# Fitting a nanobody to a charged helical surface

A helix that displays acidic and basic side chains next to each other poses a chemical problem: a charge that attracts one residue may repel its neighbour, and polar groups that give up water need new partners. The target here, a carrier domain-containing protein from Streptomyces phaeoluteigriseus (possibly just one domain of it), presents such a surface.

Target sequence: MNVEPSLTERRLIDEVIAPLLGFAPTELDRDLTELGVDSLKILHILDEAETLFAVEFAPSDLRTNLSVAGICAIIDRS

Starting nanobody: EVQLVESGGGVVQPGGSLRLSCVASRINFRSSPMAWYRQTPGNQRDWLATIFPDGKTKYADSVKGRFTVSRDNAKNTVYLQMNSLRPEDTALYYCRDPEYDYWGQGTLVTVSS

Here is the predicted structure of the unmutated complex.
Amino acid sequence: MNVEPSLTERRLIDEVIAPLLGFAPTELDRDLTELGVDSLKILHILDEAETLFAVEFAPSDLRTNLSVAGICAIIDRS
Amino acid sequence: EVQLVESGGGVVQPGGSLRLSCVASRINFRSSPMAWYRQTPGNQRDWLATIFPDGKTKYADSVKGRFTVSRDNAKNTVYLQMNSLRPEDTALYYCRDPEYDYWGQGTLVTVSS
Repeated sequence: MNVEPSLTERRLIDEVIAPLLGFAPTELDRDLTELGVDSLKILHILDEAETLFAVEFAPSDLRTNLSVAGICAIIDRS
Repeated sequence: EVQLVESGGGVVQPGGSLRLSCVASRINFRSSPMAWYRQTPGNQRDWLATIFPDGKTKYADSVKGRFTVSRDNAKNTVYLQMNSLRPEDTALYYCRDPEYDYWGQGTLVTVSS
């Protein structure tokens, strides 16, 4: 349970996710598909995140929890 | 103490205009993107606009053409110019800088005849 979002999470939300979804998600540990985000938007989020943070997501990264927190954990370990 | 302070809200008639201001008290202002959101009771915070450090802007479809975000780095201030206001624009308006884990009190805009 996230008490406070990290800097990486805040950047991903304000710069990528909220512009694509139209709102700031609050359930940062919840899989984006469970929040109703379709597959094309998730791929768009990942693509923009790669550019923003200068990272590349491996196919194995995409098999698990694709929450805001999960994406940011992958980013932070790169 | 670092804070983001929103101001400029008020009561206006439909079709009216307001300019909101957001003043940051941190010296890093110029390198951060700044975003505007709004919220009504019981609802999520809707994204309105983002202005990036390079001056690029993005807008939600619901406000595109009516709202304009701008920044004045010398004053550590971001602005939201709101034109052609509608009753559905009634909300509490917030600014955000992701460098800070902070949601301020916001500034209230009421659009009512």

All structures and effects of mutations described here are inferred from computer predictions, and none is measured. Residues are numbered sequentially along each chain, without an antibody numbering scheme. Each design is compared with the parent sequence, meaning the best one so far.

At the outset, the nanobody's CDR3 loop lies against the target's helical residues R10, R11 and D14, while P33 in CDR1 meets the target's E15. Framework residues Y37 and W47 cover the adjoining patch, including the target's A18, P19 and A24.

## The CDR loops along the helix

What happens with T50->A in CDR2 and D97->S, Y100->E and D101->A in CDR3? This design is predicted to diminish binding. The first three positions have only marginal contacts in the parent sequence, whereas D101 lies against the target's E4, P5 and R10. The mutant cannot be placed reliably, and no single mutation can be blamed.

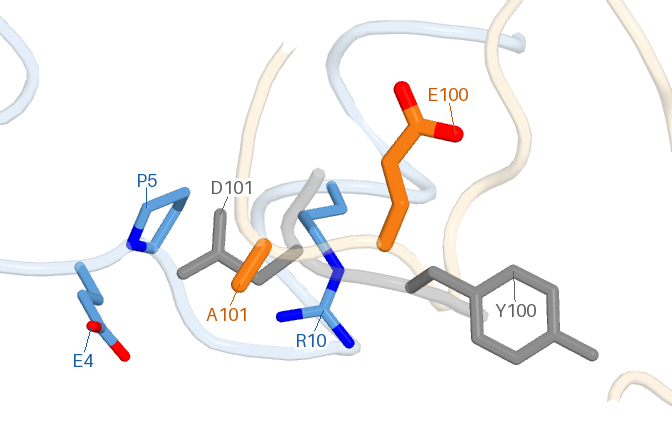
D101->A and Y100->E are overlaid on the parent pose near target E4, P5 and R10, with old side chains gray, new ones orange and target residues blue. Only one of the repeated predictions is pictured each time, with dashes for its possible hydrogen bonds; the description keeps to bonds found in a majority of the models.

How does the combination of P33->A, F52->Y, K58->G and E99->I fare? Predicted binding diminishes sharply, and the pose becomes uncertain. In the parent sequence, P33 rests against the target's E15, F52 and K58 graze it, and the backbone of E99 hydrogen-bonds to target R10. Which change matters is unresolved.

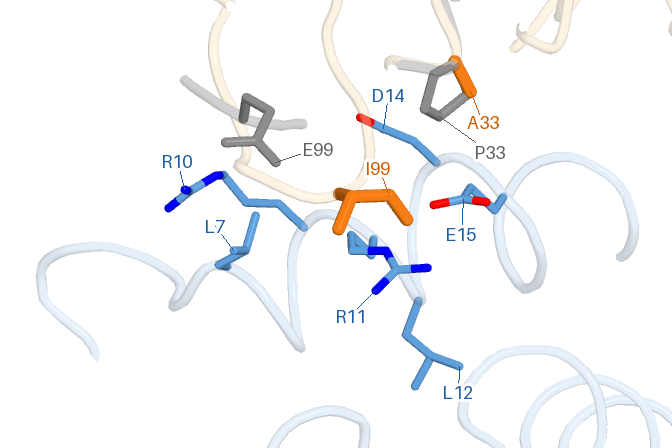
E99->I and P33->A are overlaid on the parent pose near target R10, R11 and E15.

What does Y100->D do alone? It is predicted to diminish binding greatly, leaving no dependable pose. An acid near the target's R10 might seem attractive, but the tyrosine only brushes that residue, and so slight a contact does not explain the loss.

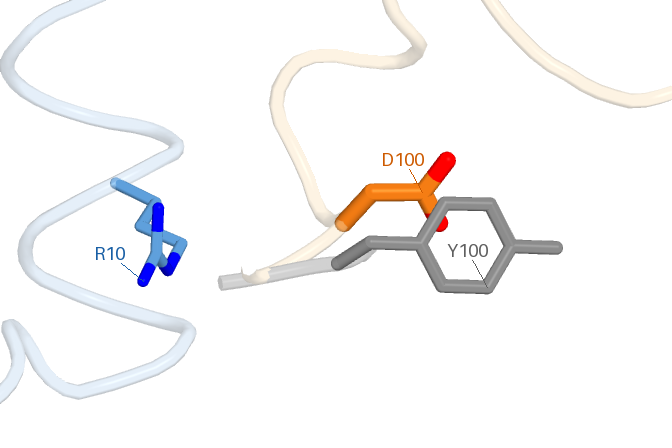
Y100->D is shown beside target R10.

And P33->K, opposite the target's E15? A large drop in binding is predicted, with no settled placement. Lysine could in principle pair with the glutamate, but it may be too long for the space proline fills, or be repelled by the target's nearby R11.

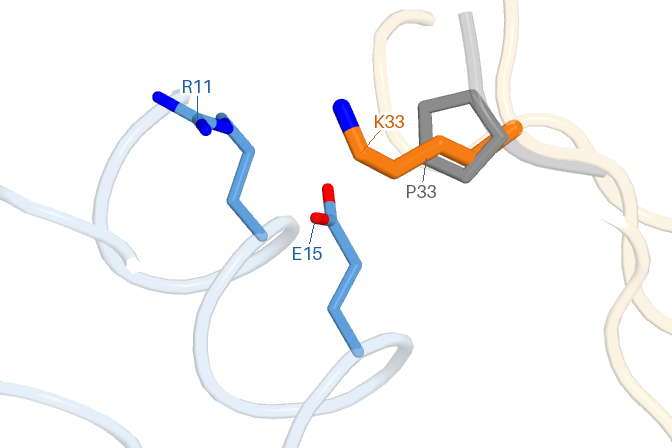
P33->K is shown with target R11 and E15.

What follows from T50->E, D97->N, Y100->G and D101->N together? The set is predicted to diminish binding strongly, and its pose is unclear. T50 sits at the edge of the target's D14, so a glutamate there could meet repulsion, though the three CDR3 mutations may also contribute.

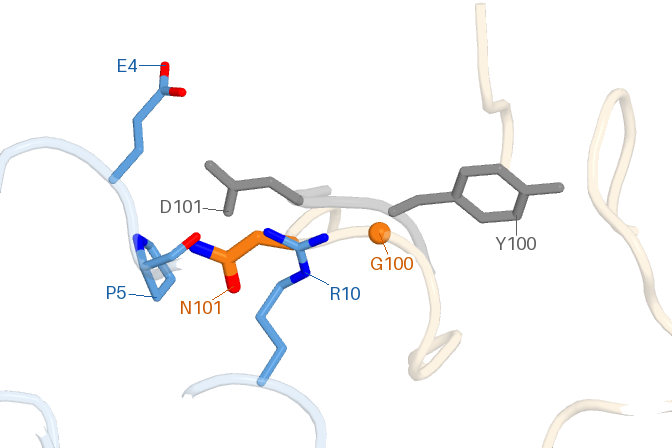
D101->N and Y100->G are overlaid on the parent pose near target E4, P5 and R10.

## CDR3 opposite R10 and D14

What is the effect of P98->S? It is predicted to diminish binding. The proline nestles against the target's R10, R11 and D14, and its backbone hydrogen-bonds to R10. Serine keeps that bond and adds others to D14 and the R10 backbone, but loses the close fit against D14. The ring's shape and rigidity may be worth more than extra hydrogen bonds.

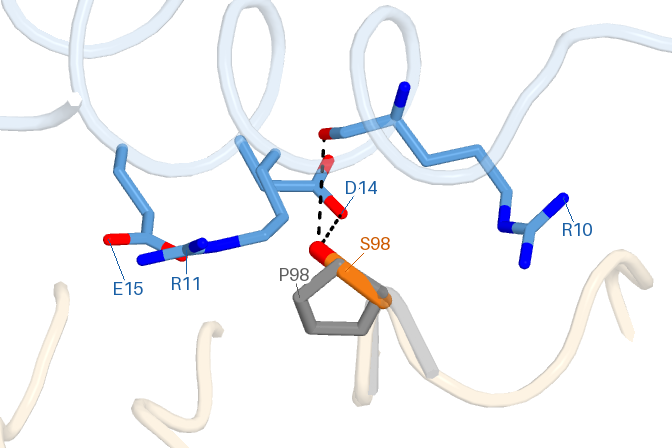
P98->S is shown among target R10, R11, D14 and E15.

How do K58->R, R96->I, P98->T and Y100->L perform together? Binding is expected to diminish severely, and no clear pose emerges. The design removes both the proline ring and R96's salt bridge to the target's D14, either of which could be costly.

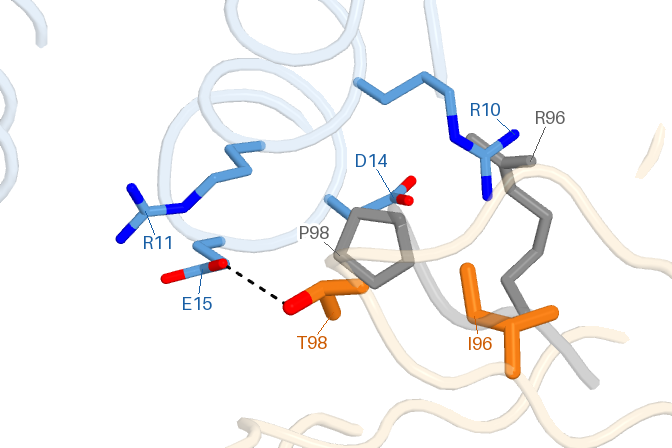
P98->T and R96->I are shown with target R10, R11, D14 and E15.

What about R96->L by itself? This mutation is predicted to diminish binding greatly and leaves the placement in doubt. Leucine would remove a positive charge close to the target's R10, but it cannot pair with D14. The salt bridge apparently outweighs the repulsion.

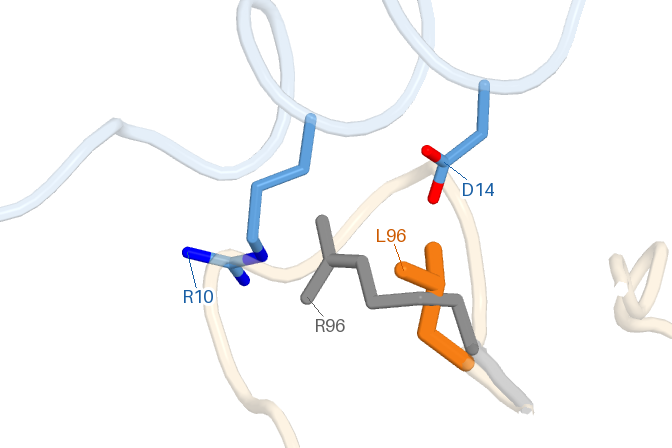
R96->L is overlaid on the parent pose beside target R10 and D14.

What comes of P33->A, K58->F, E99->L and Y100->T? Predicted binding diminishes steeply, without a trustworthy pose. The mutations alter residues facing the target's E15 and R10, and their effects cannot be separated. The starting nanobody remains the parent sequence.

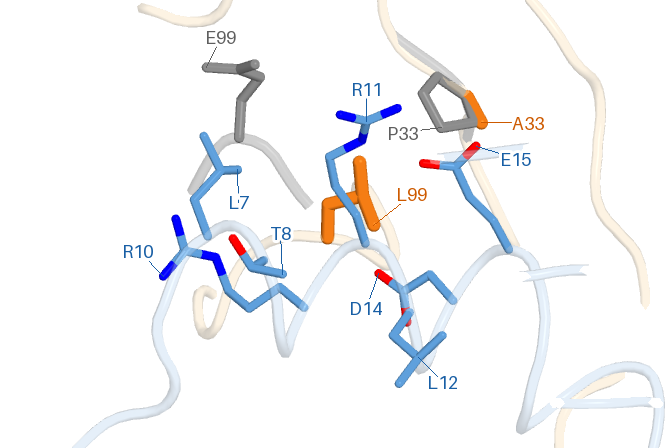
E99->L and P33->A are overlaid on the parent pose near target L7, R10, R11 and E15.

## CDR3 near E4, L7 and R11

What does D101->Q do? It is predicted to boost binding, and this design becomes the parent sequence. Aspartate sits close to the target's similarly charged E4, while glutamine touches E4 without that repulsion. The position loses its contacts with target P5 and R10, but the backbone of Y100 now hydrogen-bonds to R10, and Y102 reaches E4. Charge relief probably helps, although the earlier neutral replacements, tested only in groups, cannot confirm this.

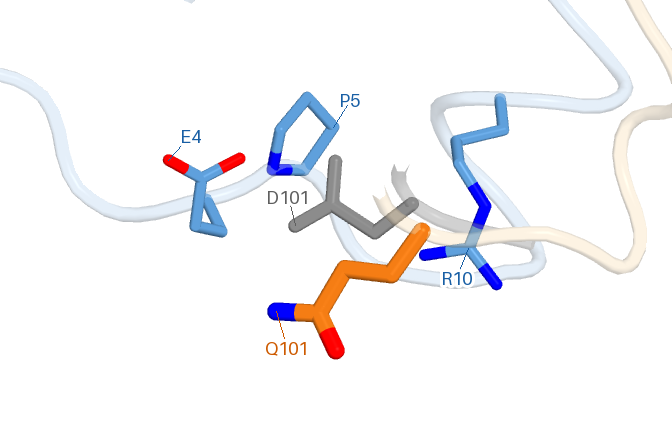
D101->Q is shown with target E4, P5 and R10.

How does P98->E fare in this background? Binding is predicted to diminish sharply, and the pose is lost. Despite the target's neighbouring R10 and R11, glutamate gives up the compact ring and brings a negative charge near target D14 and E15, both plausible costs.

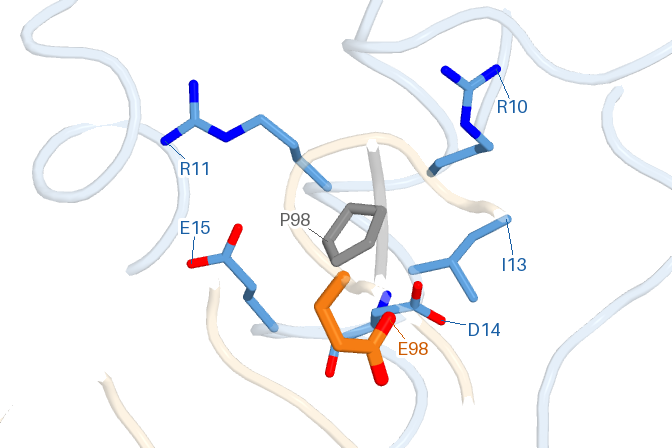
P98->E is overlaid on the parent pose among target R10, R11, D14 and E15.

What happens on reversing a charge with E99->K? A large loss of binding is predicted, with no reliable pose. E99 now only skims the target's L7 and R10. Lysine may be repelled by R10 when the nanobody sits this way.

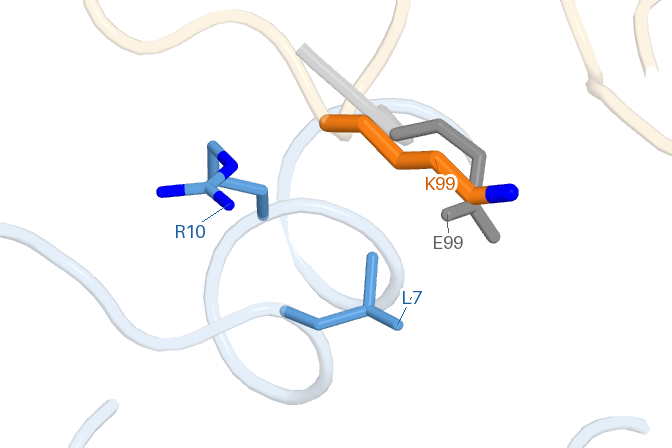
E99->K is shown beside target L7 and R10.

## CDR1, CDR2 and CDR3 around D14 and E15

What if E99->K is combined with P33->S, K56->R and K58->G? The design is predicted to boost binding, and all four mutations pass into the parent sequence. S33 keeps proline's contact with the target's E15 and adds a hydrogen bond to it. K99 lies against target R11, G58 grazes target P19, and position 56 makes no lasting contact before or after.

The nanobody also shifts. Y37 leaves the target's A18 and A24 to lie against D14, T50 hydrogen-bonds to the D14 backbone, F52 settles against E15, and Q44 parts from target F23. No single mutation can take the credit, but the cost of E99->K evidently depends on its surroundings.

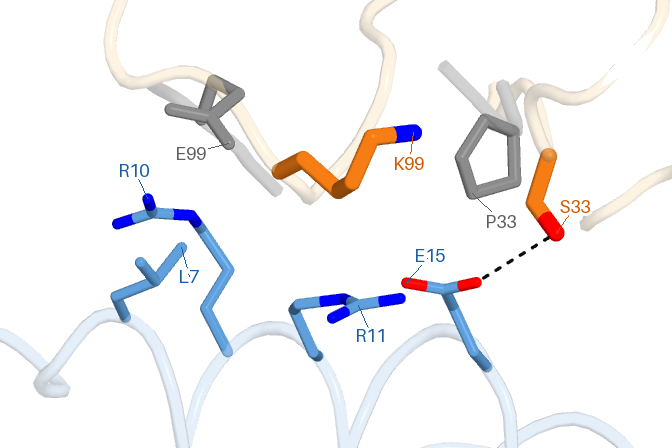
E99->K and P33->S are shown with target L7, R10, R11 and E15.

What results from F52->Y, Y59->A, P98->Y and Y100->Q? They are predicted to diminish binding greatly, leaving the pose undetermined. In the parent sequence, F52 meets the target's E15 and P19, and P98 meets D14 and E15, while the other two make little or no contact. Larger side chains at 52 and 98 may crowd the helix.

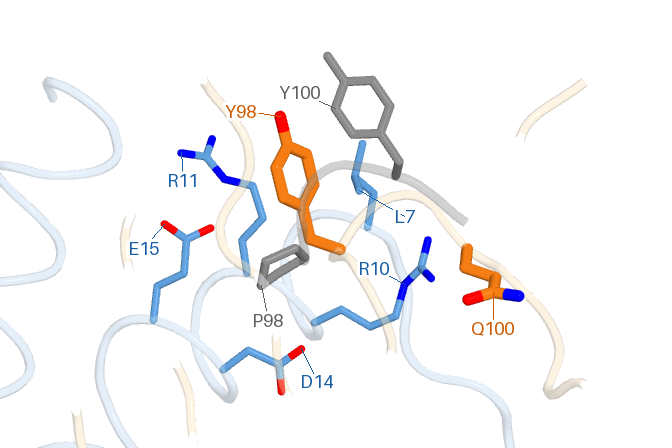
P98->Y and Y100->Q are shown near target R10, R11, D14 and E15.

How does K99->N perform? It is predicted to boost binding and joins the parent sequence. Lysine lies against the target's positively charged R11, whereas the shorter, neutral asparagine contacts L7. Easing that repulsion may let the surfaces close up: A35 and T50 now press against target D14, and W47 against target A24.

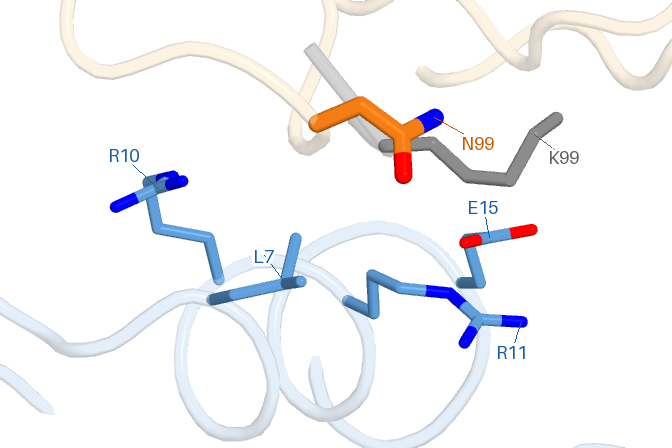
K99->N is shown with target L7, R10, R11 and E15.

What does removing one methyl group with T50->S do? It is predicted to diminish binding greatly. Serine retains the hydrogen bond to the target's D14 backbone but loses threonine's snug fit against that residue. Contacts of A35 with D14, W47 with A24 and P98 with R10 also go, suggesting that the methyl helps seat the wider interface.

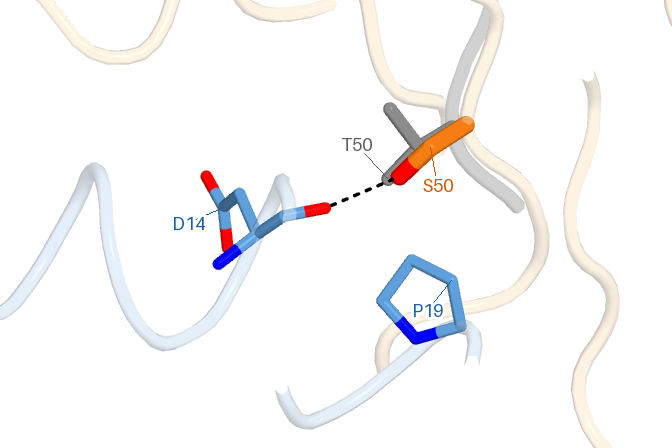
T50->S is shown beside target D14 and P19.

What about S33->G, F52->Y, G58->F and P98->L? Modelled binding diminishes sharply, and no convincing pose remains. Glycine cannot supply serine's side-chain hydrogen bond to the target's E15, and the other three mutations add bulk near E15, P19 and D14. Any of these could contribute.

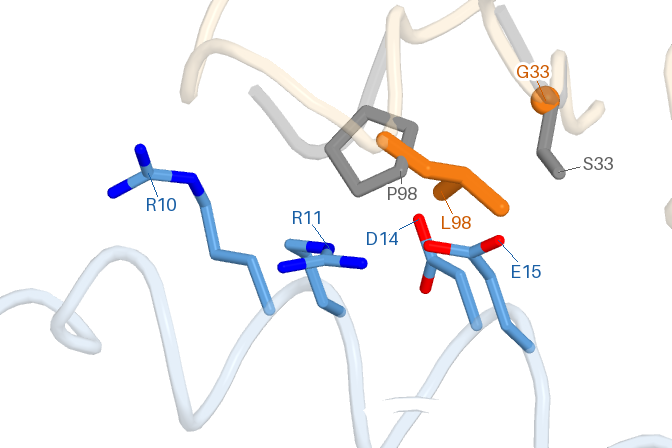
P98->L and S33->G are overlaid on the parent pose near target R10, R11, D14 and E15.

How do G58->R, Y59->D, R96->L and P98->R fare? The group is predicted to diminish binding severely, with an uncertain pose. Positions 58 and 59 only brush the target, but R96->L removes the salt bridge to D14, and P98->R places a positive charge beside target R10 and R11. Their separate costs are unknown.

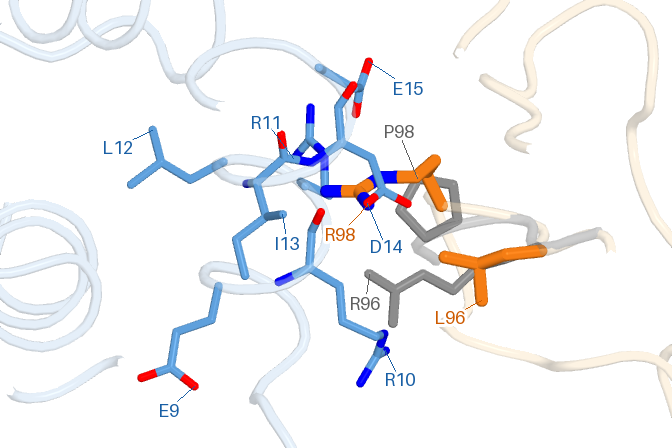
P98->R and R96->L are overlaid on the parent pose near target R10, R11, D14 and E15.

## The whole interface

The best design differs from the start by P33->S, K56->R, K58->G, E99->N and D101->Q. It is predicted to bind far better, with a confidently modelled interface.

Final nanobody: EVQLVESGGGVVQPGGSLRLSCVASRINFRSSSMAWYRQTPGNQRDWLATIFPDGRTGYADSVKGRFTVSRDNAKNTVYLQMNSLRPEDTALYYCRDPNYQYWGQGTLVTVSS

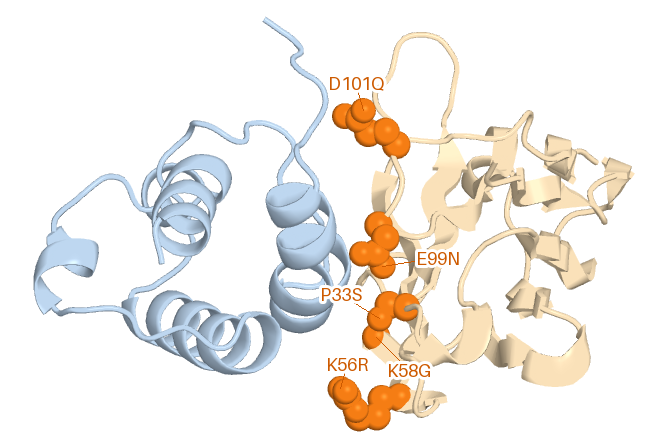
The final complex shows the target in pale blue and the nanobody in pale orange, with side chains that differ from the start as orange spheres.

The predictions favor a binder built around the target's D14. Arginine at 96 supplies a salt bridge, Y37 a hydrogen bond, and threonine at 50 both a bond to the backbone and a close fit, with A35 alongside. Proline at 98 fits against target R10, R11 and D14, and no design that replaces it does as well as its parent sequence.

Around this core, the favored design offers the target's E15 a small hydrogen-bond donor at 33 and an aromatic ring at 52. Neutral amides suit positions 99 and 101, though Q101 is not among the final contacts. The framework, never mutated here, completes the surface: W47 covers the target's A18, P19 and G22 to A24, Q44 hydrogen-bonds to T26, and D61 forms a backbone bond with G22.

The predictions argue against removing the salt bridge at 96, trimming T50 or replacing P98. They also discourage adding a charge merely because an opposite one lies nearby, as with lysine at 33, glutamate at 98 or aspartate at 100.